# Reading a nanobody interface on FecR

The surface covered here is a stretch of strand, one face of a helix and the adjoining loops of FecR, the iron(III) dicitrate transmembrane sensor protein of Pseudomonadota. The binder is a nanobody, with three variable loops, CDR1 to CDR3, on a framework. All structures here are computed, and every verdict comes from prediction rather than measured affinity.

Target, possibly a single domain of FecR: MLTFHDAPLSEVVETLARYRSGVLRCDPAVADLRLSGTFPLGDPDAILQVIAQTLPITLRFITRYWVTLVPA

Starting nanobody: QVQLVESGGGLVQAGGSLRLSCAASGSISNAVFRGWYRQAPGKERELVAAIIGRGKLIYADSVKGRFTISRDNAKNTVYLQMNSLKPEDTAVYYCNFMKATRSGNTVRFDDYWGKGTPVTVSS

Modelled complex:
């Protein structure tokens, strides 16, 4: 379980990157969006998709191994 | 605030089928995650299937082609149709919903869990 308490999106992205292969980056324009919640560790990509459904961001796949969170 | 009640578990022979239901009490009209986890004895809880937002489906590799997740929005209910069951599918199955509340640049996610419904697949 990963828990965030009013964490900036940049911190959330940095933490999630530890649990997946490849590159995960956060565009500075969305880095200060804030997030609280508890997430199971087992599927970091599911967590990213939940976040993208909720915050005004898009997951941009530069390759299947390089994902950047950018403004929607 | 939201209670989840699973049903449909039980004992079934290998190759058989079960349909699990998860009914939510209270309002969860804007859930961002609706899904099923399972936990076998001595193992960690794992994601089985989920509906993200309005319709993106996710399945664990071990269940693709055999399990189907669906929902009935009018009833606030999520289903897991489990076909071609194997002894390795034996576990307690948990329903999980996640609700999001957004205020400006801040979002809070609240997760809700059922108590679980045991499934045993005999060989």
């Amino acid at each position: 379980m990963l828990t965030f308490h009013d964490a900036p999106l940049s911190e959330v992205v940095e933490t999630l990157a530890r649990y997946r292969s490849g590159v995960l980056r956060c565009d500075p324009a969305v880095a200060d969006l804030r997030l609280s919640g508890t997430f199971p560790l087992g599927d970091p990509d599911a967590i990213l998709q939940v976040i993208a459904q909720t915050l005004p961001i898009t997951l941009r796949f530069i390759t299947r191994y390089w994902v950047t969170l950018v403004p929607a | 605030q939201v209670q989840l009640v699973e049903s449909g578990g039980g004992l079934v022979q290998a190759g058989g089928s079960l349909r699990l239901s998860c009914a939510a009490s209270g309002s969860i009209s804007n859930a961002v995650f609706r899904g099923w986890y399972r936990q076998a004895p001595g193992k960690e809880r794992e994601l089985v299937a989920a509906i993200i937002g309005r319709g993106k489906l996710i399945y664990a590799d071990s269940v693709k082609g055999r399990f189907t997740i669906s929902r009935d929005n009018a009833k606030n209910t999520v289903y897991l149709q489990m076909n071609s069951l194997k002894p390795e599918d034996t576990a307690v199955y948990y329903c999980n919903f996640m609700k999001a509340t957004r205020s400006g640049n801040t979002v809070r996610f609240d997760d809700y869990w059922g108590k679980g419904t045991p499934v045993t697949v005999s060989s």

Numbering runs sequentially along each chain, not by an antibody scheme. At the start, CDR3 pairs with the target's strand at Arg34 and Ser36, CDR1 and CDR2 face the helix around target Val50, and the framework meets target Pro40 and Asp43. Each candidate alters the best design so far and is compared with it.

## The helix face and the strand beside it

Problem: Which way does predicted affinity move with F33E, in CDR1?

Solution: Sharply downward. The binder's Phe33 rests on target Val50, whereas the glutamate version yields no reliable model of the complex. A charge is probably costly beside this nonpolar patch. The starting design stays.

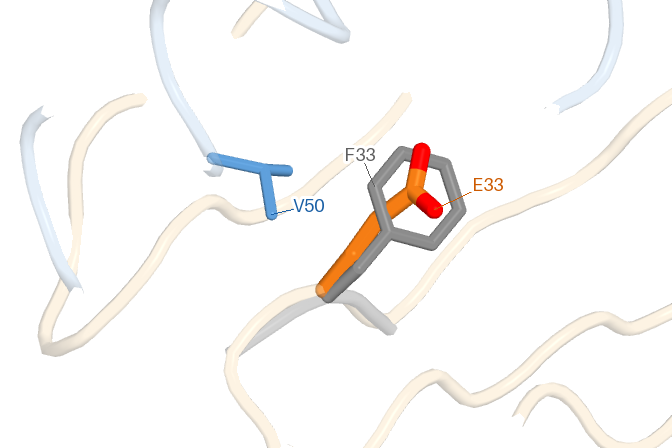
F33E beside target Val50, with the old side chain gray, the new one orange and target residues blue. The close-ups each come from a single predicted structure, whose polar contacts are dashed; some don't hold up in repeat predictions, and the text doesn't count them.

Problem: Is a candidate with G53Y and K56I in CDR2, plus D111L in CDR3, expected to bind worse?

Solution: Yes, worse, so it is set aside. The binder's Tyr53 lies against target Gln53, which glycine only grazed, and its residue 56 shifts there from target Gln49. Binder Leu111 meets target Thr38 and Pro40, where aspartate only brushed Thr38. These added contacts do not explain the loss, and no single substitution can be blamed.

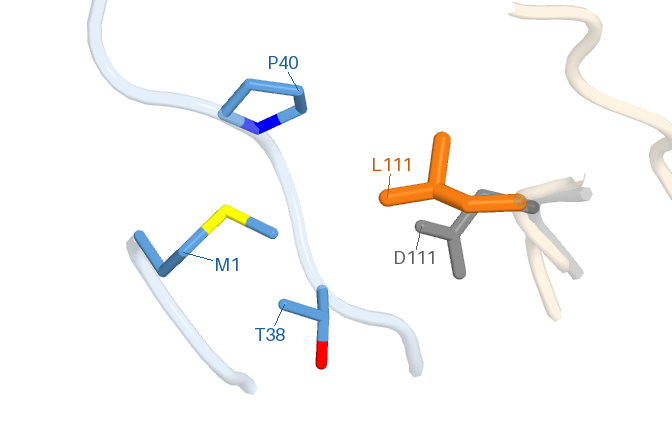
D111L with target Met1, Thr38 and Pro40.

Problem: Are M98L, N105L and F109G, all in CDR3, together a predicted gain or loss for binding?

Solution: Seemingly a large loss, with no dependable pose, and they are dropped. Beforehand, binder Met98 touches target Phe39, and binder Asn105 lies on target Leu33 with a backbone hydrogen bond to Arg34. Binder Phe109 nestles among target Leu35, Phe39, Val50 and Thr54. Removing that ring plausibly empties a hydrophobic pocket, though the other substitutions may contribute.

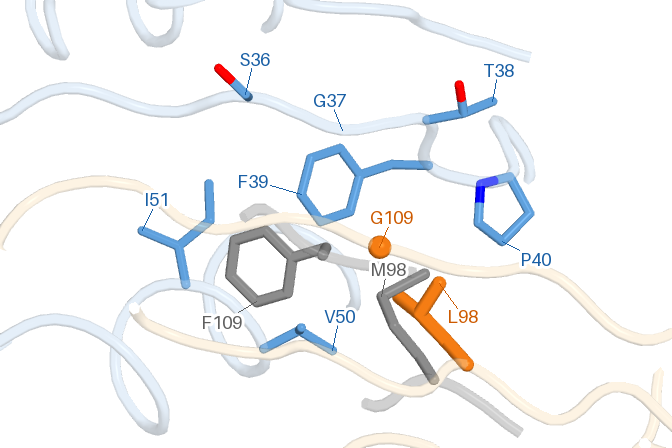
F109G and M98L near target Ser36, Phe39, Pro40 and Val50.

Problem: With D111H alone, would the modelled nanobody lose grip on the target?

Solution: Yes, its predicted grip loosens, so aspartate stays. The binder's Asp111 scarcely reaches target Thr38, while histidine hydrogen-bonds to that residue's backbone and leans on Pro40. The contacts look richer and leave the decline unexplained.

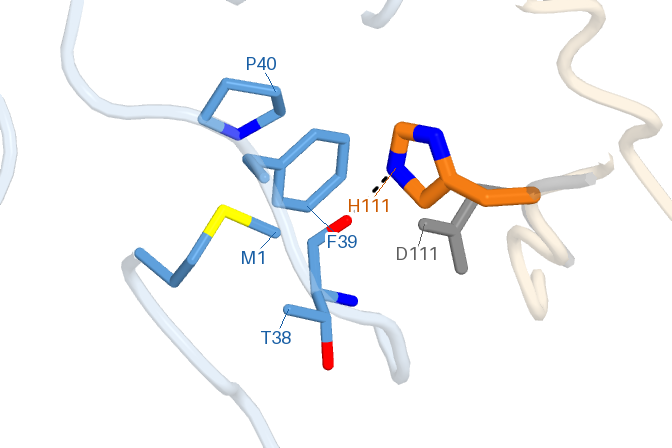
D111H with target Met1, Thr38, Phe39 and Pro40.

Problem: Where does A100G, in CDR3, take the computed affinity?

Solution: Nowhere much. Without its methyl group, binder residue 100 all but loses target Thr54, while binder Val32 picks up target Gln53. The alanine contact is either minor or compensated. The starting design remains the best design so far.

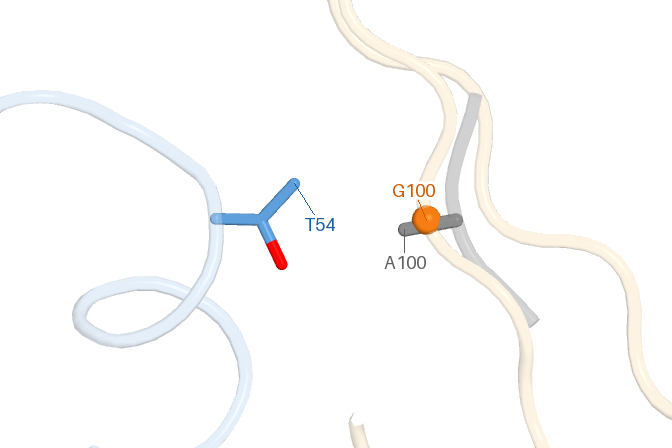
A100G beside target Thr54.

Problem: Is K56I by itself predicted to weaken binding?

Solution: No, to strengthen it, and this becomes the best design so far. The binder's Lys56 lies against target Gln49, and isoleucine settles against Gln53, a helical turn along. A compact, uncharged side chain may pack on these glutamines at less cost than a flexible lysine. The earlier loss involving K56I therefore points to G53Y, D111L or the combination.

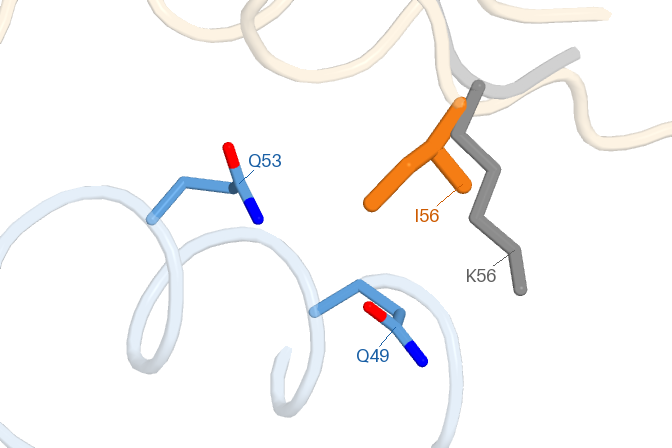
K56I with target Gln49 and Gln53.

## Around the target's Phe39 and Thr38

Problem: Do F33H in CDR1, with M98I and T106S in CDR3, add up to a computed gain or loss?

Solution: Apparently a heavy loss, and none is kept. Binder residues 33, 98 and 106 had packed against target Val50, Phe39 and Arg34 respectively, and all those contacts fade. Binder Ser106 also grazes target Asp6, and binder Ile56 loses target Gln53. Polar histidine may suit the nonpolar patch poorly, but its effect is not isolated.

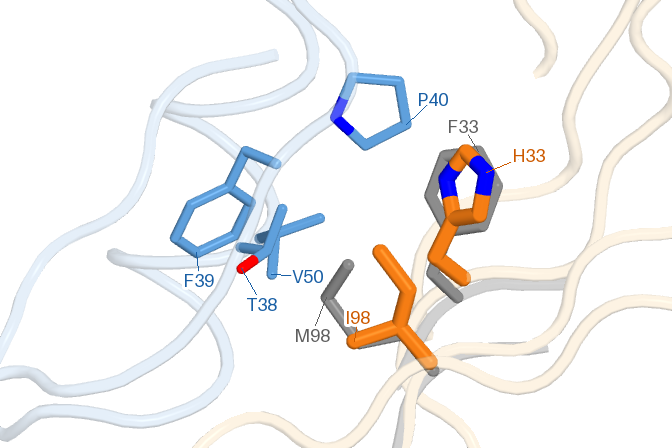
M98I and F33H with target Thr38, Phe39, Pro40 and Val50.

Problem: Would F33N, together with R108N in CDR3, loosen the predicted grip?

Solution: Yes, greatly, and both are discarded. Binder Asn108 gains a hydrogen bond to target Ser36, which arginine hardly reached. However, binder Asn33 only skims target Phe39 and Val50, and binder Val32, Leu47 and Ile52 lose target Thr54, Asp43 and Gln49 respectively. A polar residue at 33 is again a suspect.

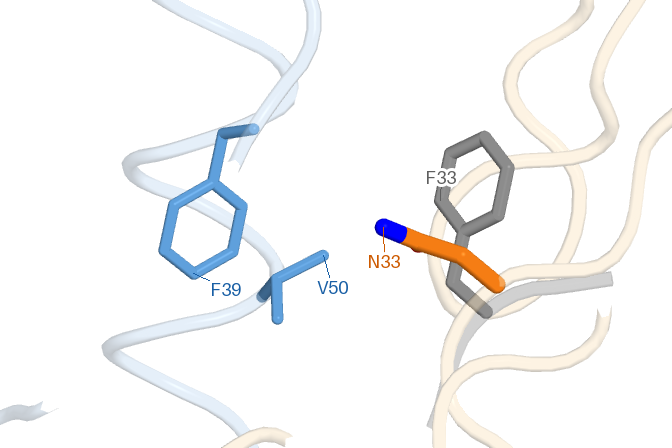
F33N with target Phe39 and Val50.

Problem: In which direction does D111E shift the modelled affinity?

Solution: It stays about level. The longer glutamate rests on target Thr38, which the binder's aspartate only brushed. Extra reach with the same charge brings no evident benefit, so Asp111 stays.

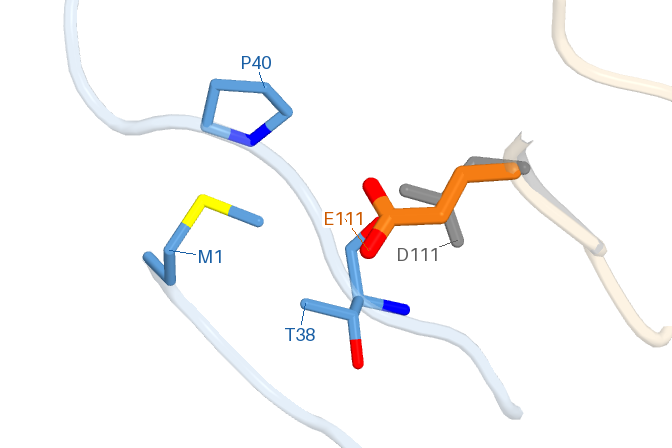
D111E with target Met1, Thr38 and Pro40.

Problem: Is a candidate carrying N105Y and V107E, both in CDR3, expected to bind worse?

Solution: Yes, far worse, with no trustworthy pose, so it is dropped. Binder Asn105 and Val107 had paired their backbones with the target strand, Asn105 at Arg34 and Val107 at Arg34 and Ser36. The valine also sat against target Leu35 and Leu55. A carboxylate between those leucines is a likely problem, although tyrosine's bulk at 105 could matter too.

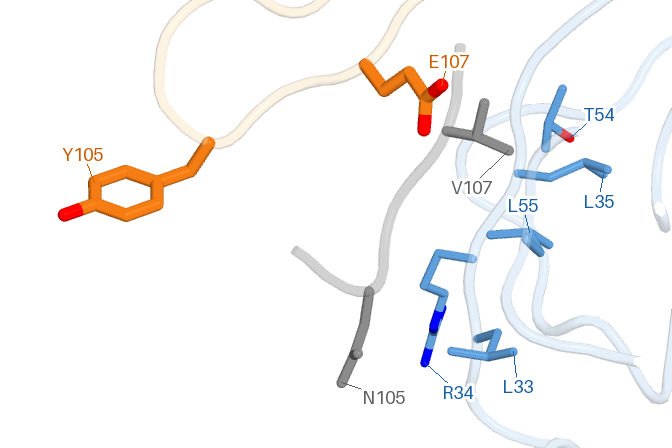
V107E and N105Y laid onto the earlier design's pose, with target Leu33, Arg34, Leu35, Thr54 and Leu55.

## The charged rim and the nonpolar center

Problem: Is I58R in CDR2, combined with D111N, a gain or a loss for predicted binding?

Solution: Seemingly a gain, and the pair joins K56I in the best design so far. Binder Ile58 only grazes target Asp43, whereas arginine forms salt bridges with Asp43 and Asp45. Binder Asn111 sheds aspartate's charge and hydrogen-bonds to the backbone of target Thr38. Either could help, though histidine made a bond to that backbone without benefit.

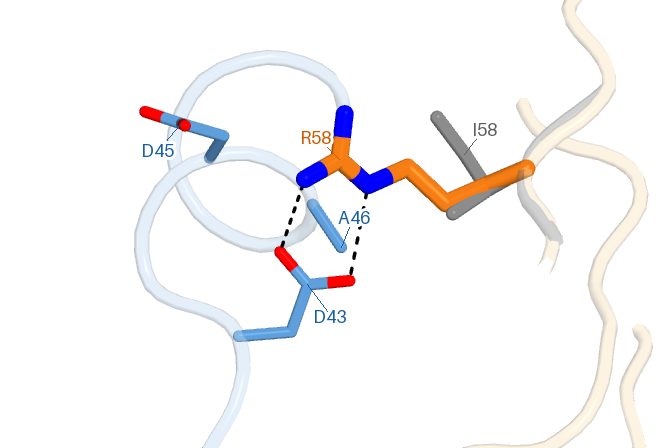
I58R with target Asp43, Asp45 and Ala46.

Problem: With I52V in CDR2, plus F109M and N111S, would the computed grip slacken?

Solution: Yes, markedly, so all are rejected. Binder Val52 keeps target Gln49 and Val50 but loses Ala46. Binder Met109 keeps its backbone bond to target Ser36 but loses Leu35 and Val50, and binder Ser111 gives up the bond to target Thr38. Nearby, binder Val32 leaves target Val50, binder Ile56 trades target Gln53 for Gln49, and binder Val107 gains target Thr54. Thinner nonpolar packing is a plausible cause, though the blame cannot be divided.

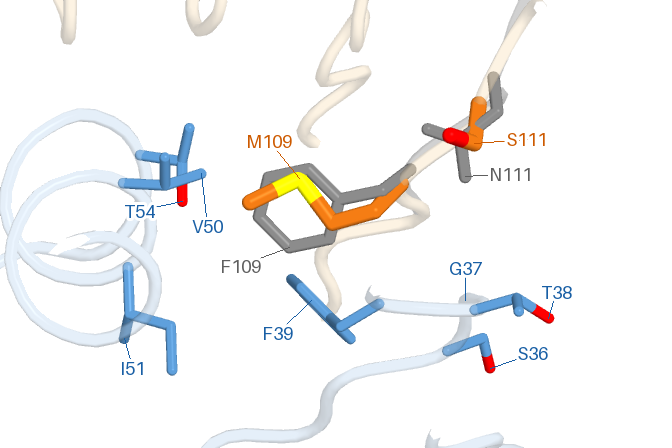
F109M and N111S near target Ser36, Thr38, Phe39, Val50 and Thr54.

Problem: Which way does predicted affinity go with T106S and R108D?

Solution: It holds roughly steady, and neither is adopted. Binder residue 106 still lies against target Arg34, and binder residue 108 still only brushes target Ser36. Tolerance of a charge reversal suggests that side chain 108 points mostly into solvent.

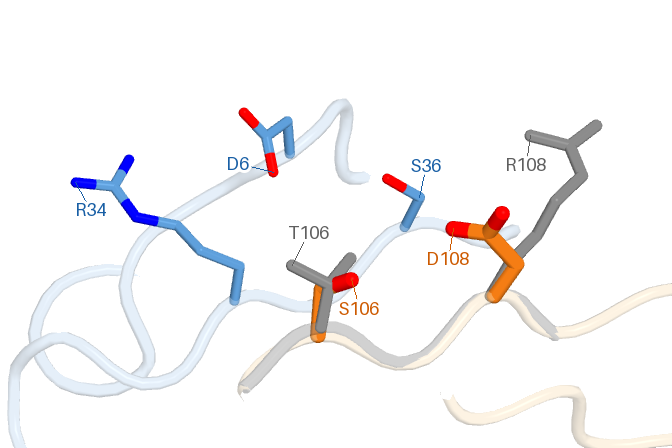
T106S and R108D with target Asp6, Arg34 and Ser36.

Problem: Is a candidate with F33V, T106S and, also in CDR3, T101L expected to bind worse?

Solution: No, better, and all three enter the best design so far. Binder Val33 hardly reaches target Val50, residue 101 has no lasting target contact before or after, and Ser106 stays on target Arg34. Other contacts shift: binder Tyr37 hydrogen-bonds to the backbone of target Leu41, binder Leu47 moves from target Asp43 to Leu41, and binder Ile56 moves from target Gln53 to Gln49. The nanobody may be seating differently, but no one substitution earns the credit. Since valine also gives up the Val50 packing, polarity explains the earlier losses involving position 33 better than that missing contact does.

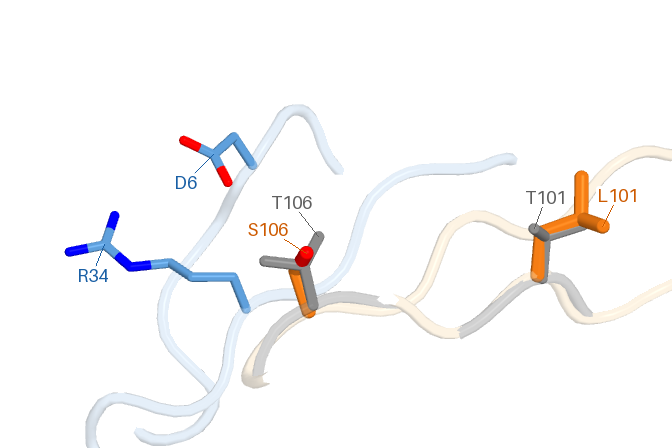
T106S and T101L with target Asp6 and Arg34.

Problem: Does R108E count as a gain or a loss in modelled binding?

Solution: Seemingly neither. Glutamate, like the binder's arginine, makes only glancing contact with target Ser36, again suggesting that charge matters little here. Arg108 stays.

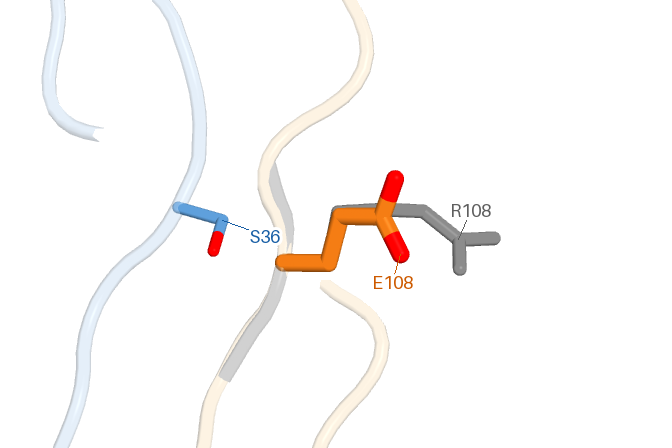
R108E beside target Ser36.

Problem: Would R58D cost the nanobody any of its predicted grip?

Solution: No, it stays about the same, and arginine is retained. Binder Arg58 has a salt bridge to target Asp43 and rests on Ala46, while aspartate puts a like charge near Asp43. The contacts suggest a penalty that does not appear, perhaps because water screens this rim. The salt bridge is thus a doubtful explanation for the earlier gain with I58R and D111N.

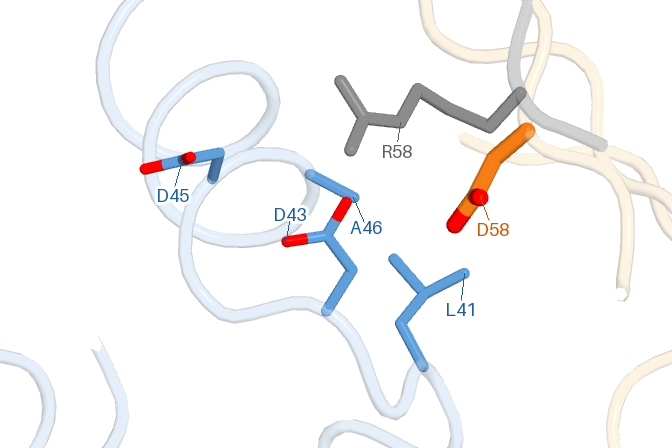
R58D with target Leu41, Asp43, Asp45 and Ala46.

Problem: Where do S106D and F109L together move the computed affinity?

Solution: Downward, so neither is kept. Binder Asp106 still lies on target Arg34 but brings its negative charge near Asp6. Binder Leu109 retains target Phe39 and the backbone bond to Ser36, yet loses Leu35, Val50 and Thr54. Repulsion, an underfilled pocket or both could be responsible.

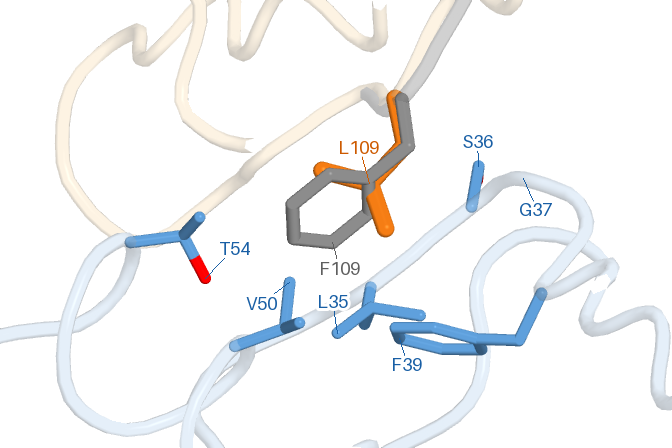
F109L with target Leu35, Ser36, Gly37, Phe39, Val50 and Thr54.

## The whole interface

The best design overall carries F33V, K56I, I58R, T101L, T106S and D111N. It is predicted to bind far better than the start, with a confidently modelled interface.

Final nanobody: QVQLVESGGGLVQAGGSLRLSCAASGSISNAVVRGWYRQAPGKERELVAAIIGRGILRYADSVKGRFTISRDNAKNTVYLQMNSLKPEDTAVYYCNFMKALRSGNSVRFDNYWGKGTPVTVSS

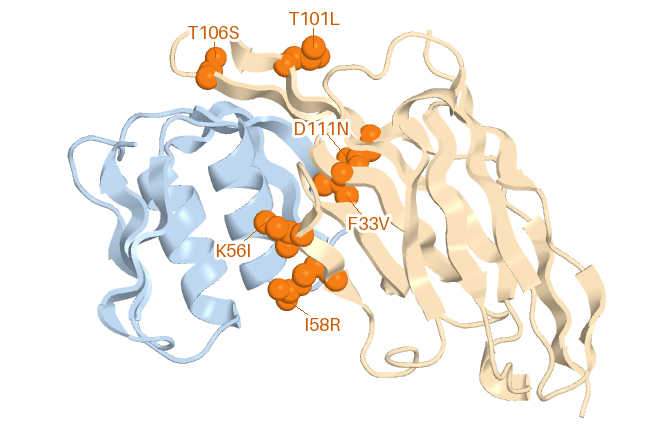
The final complex, with the target pale blue, the binder pale orange and side chains that differ from the start as orange spheres.

The predictions favor a CDR3 that pairs its backbone with target Arg34 and Ser36 through binder positions 105, 107 and 109. They favor nonpolar valine at 107, against target Leu35 and Leu55, and phenylalanine at 109, spanning target Leu35, Phe39, Val50 and Thr54. Every candidate replacing either fares worse, although always with other substitutions present.

Toward the helix, they favor nonpolar binder residues: Val32, Val33, Ile52 and Ile56, the last supported by a substitution made alone. Binder Met98 covers target Phe39, while the framework's Tyr37, Leu47 and Trp113 hold the target loop at Pro40 and Leu41. Small, neutral Asn111 and Ser106 suit the edges, though neither is shown to help alone, and binder positions 58 and 108 tolerate either charge.

The predictions argue against polar or charged residues at binder position 33, a charge at 107, a smaller side chain at 109 and histidine at 111. An added hydrogen bond or salt bridge at the rim is not enough reason to expect tighter binding.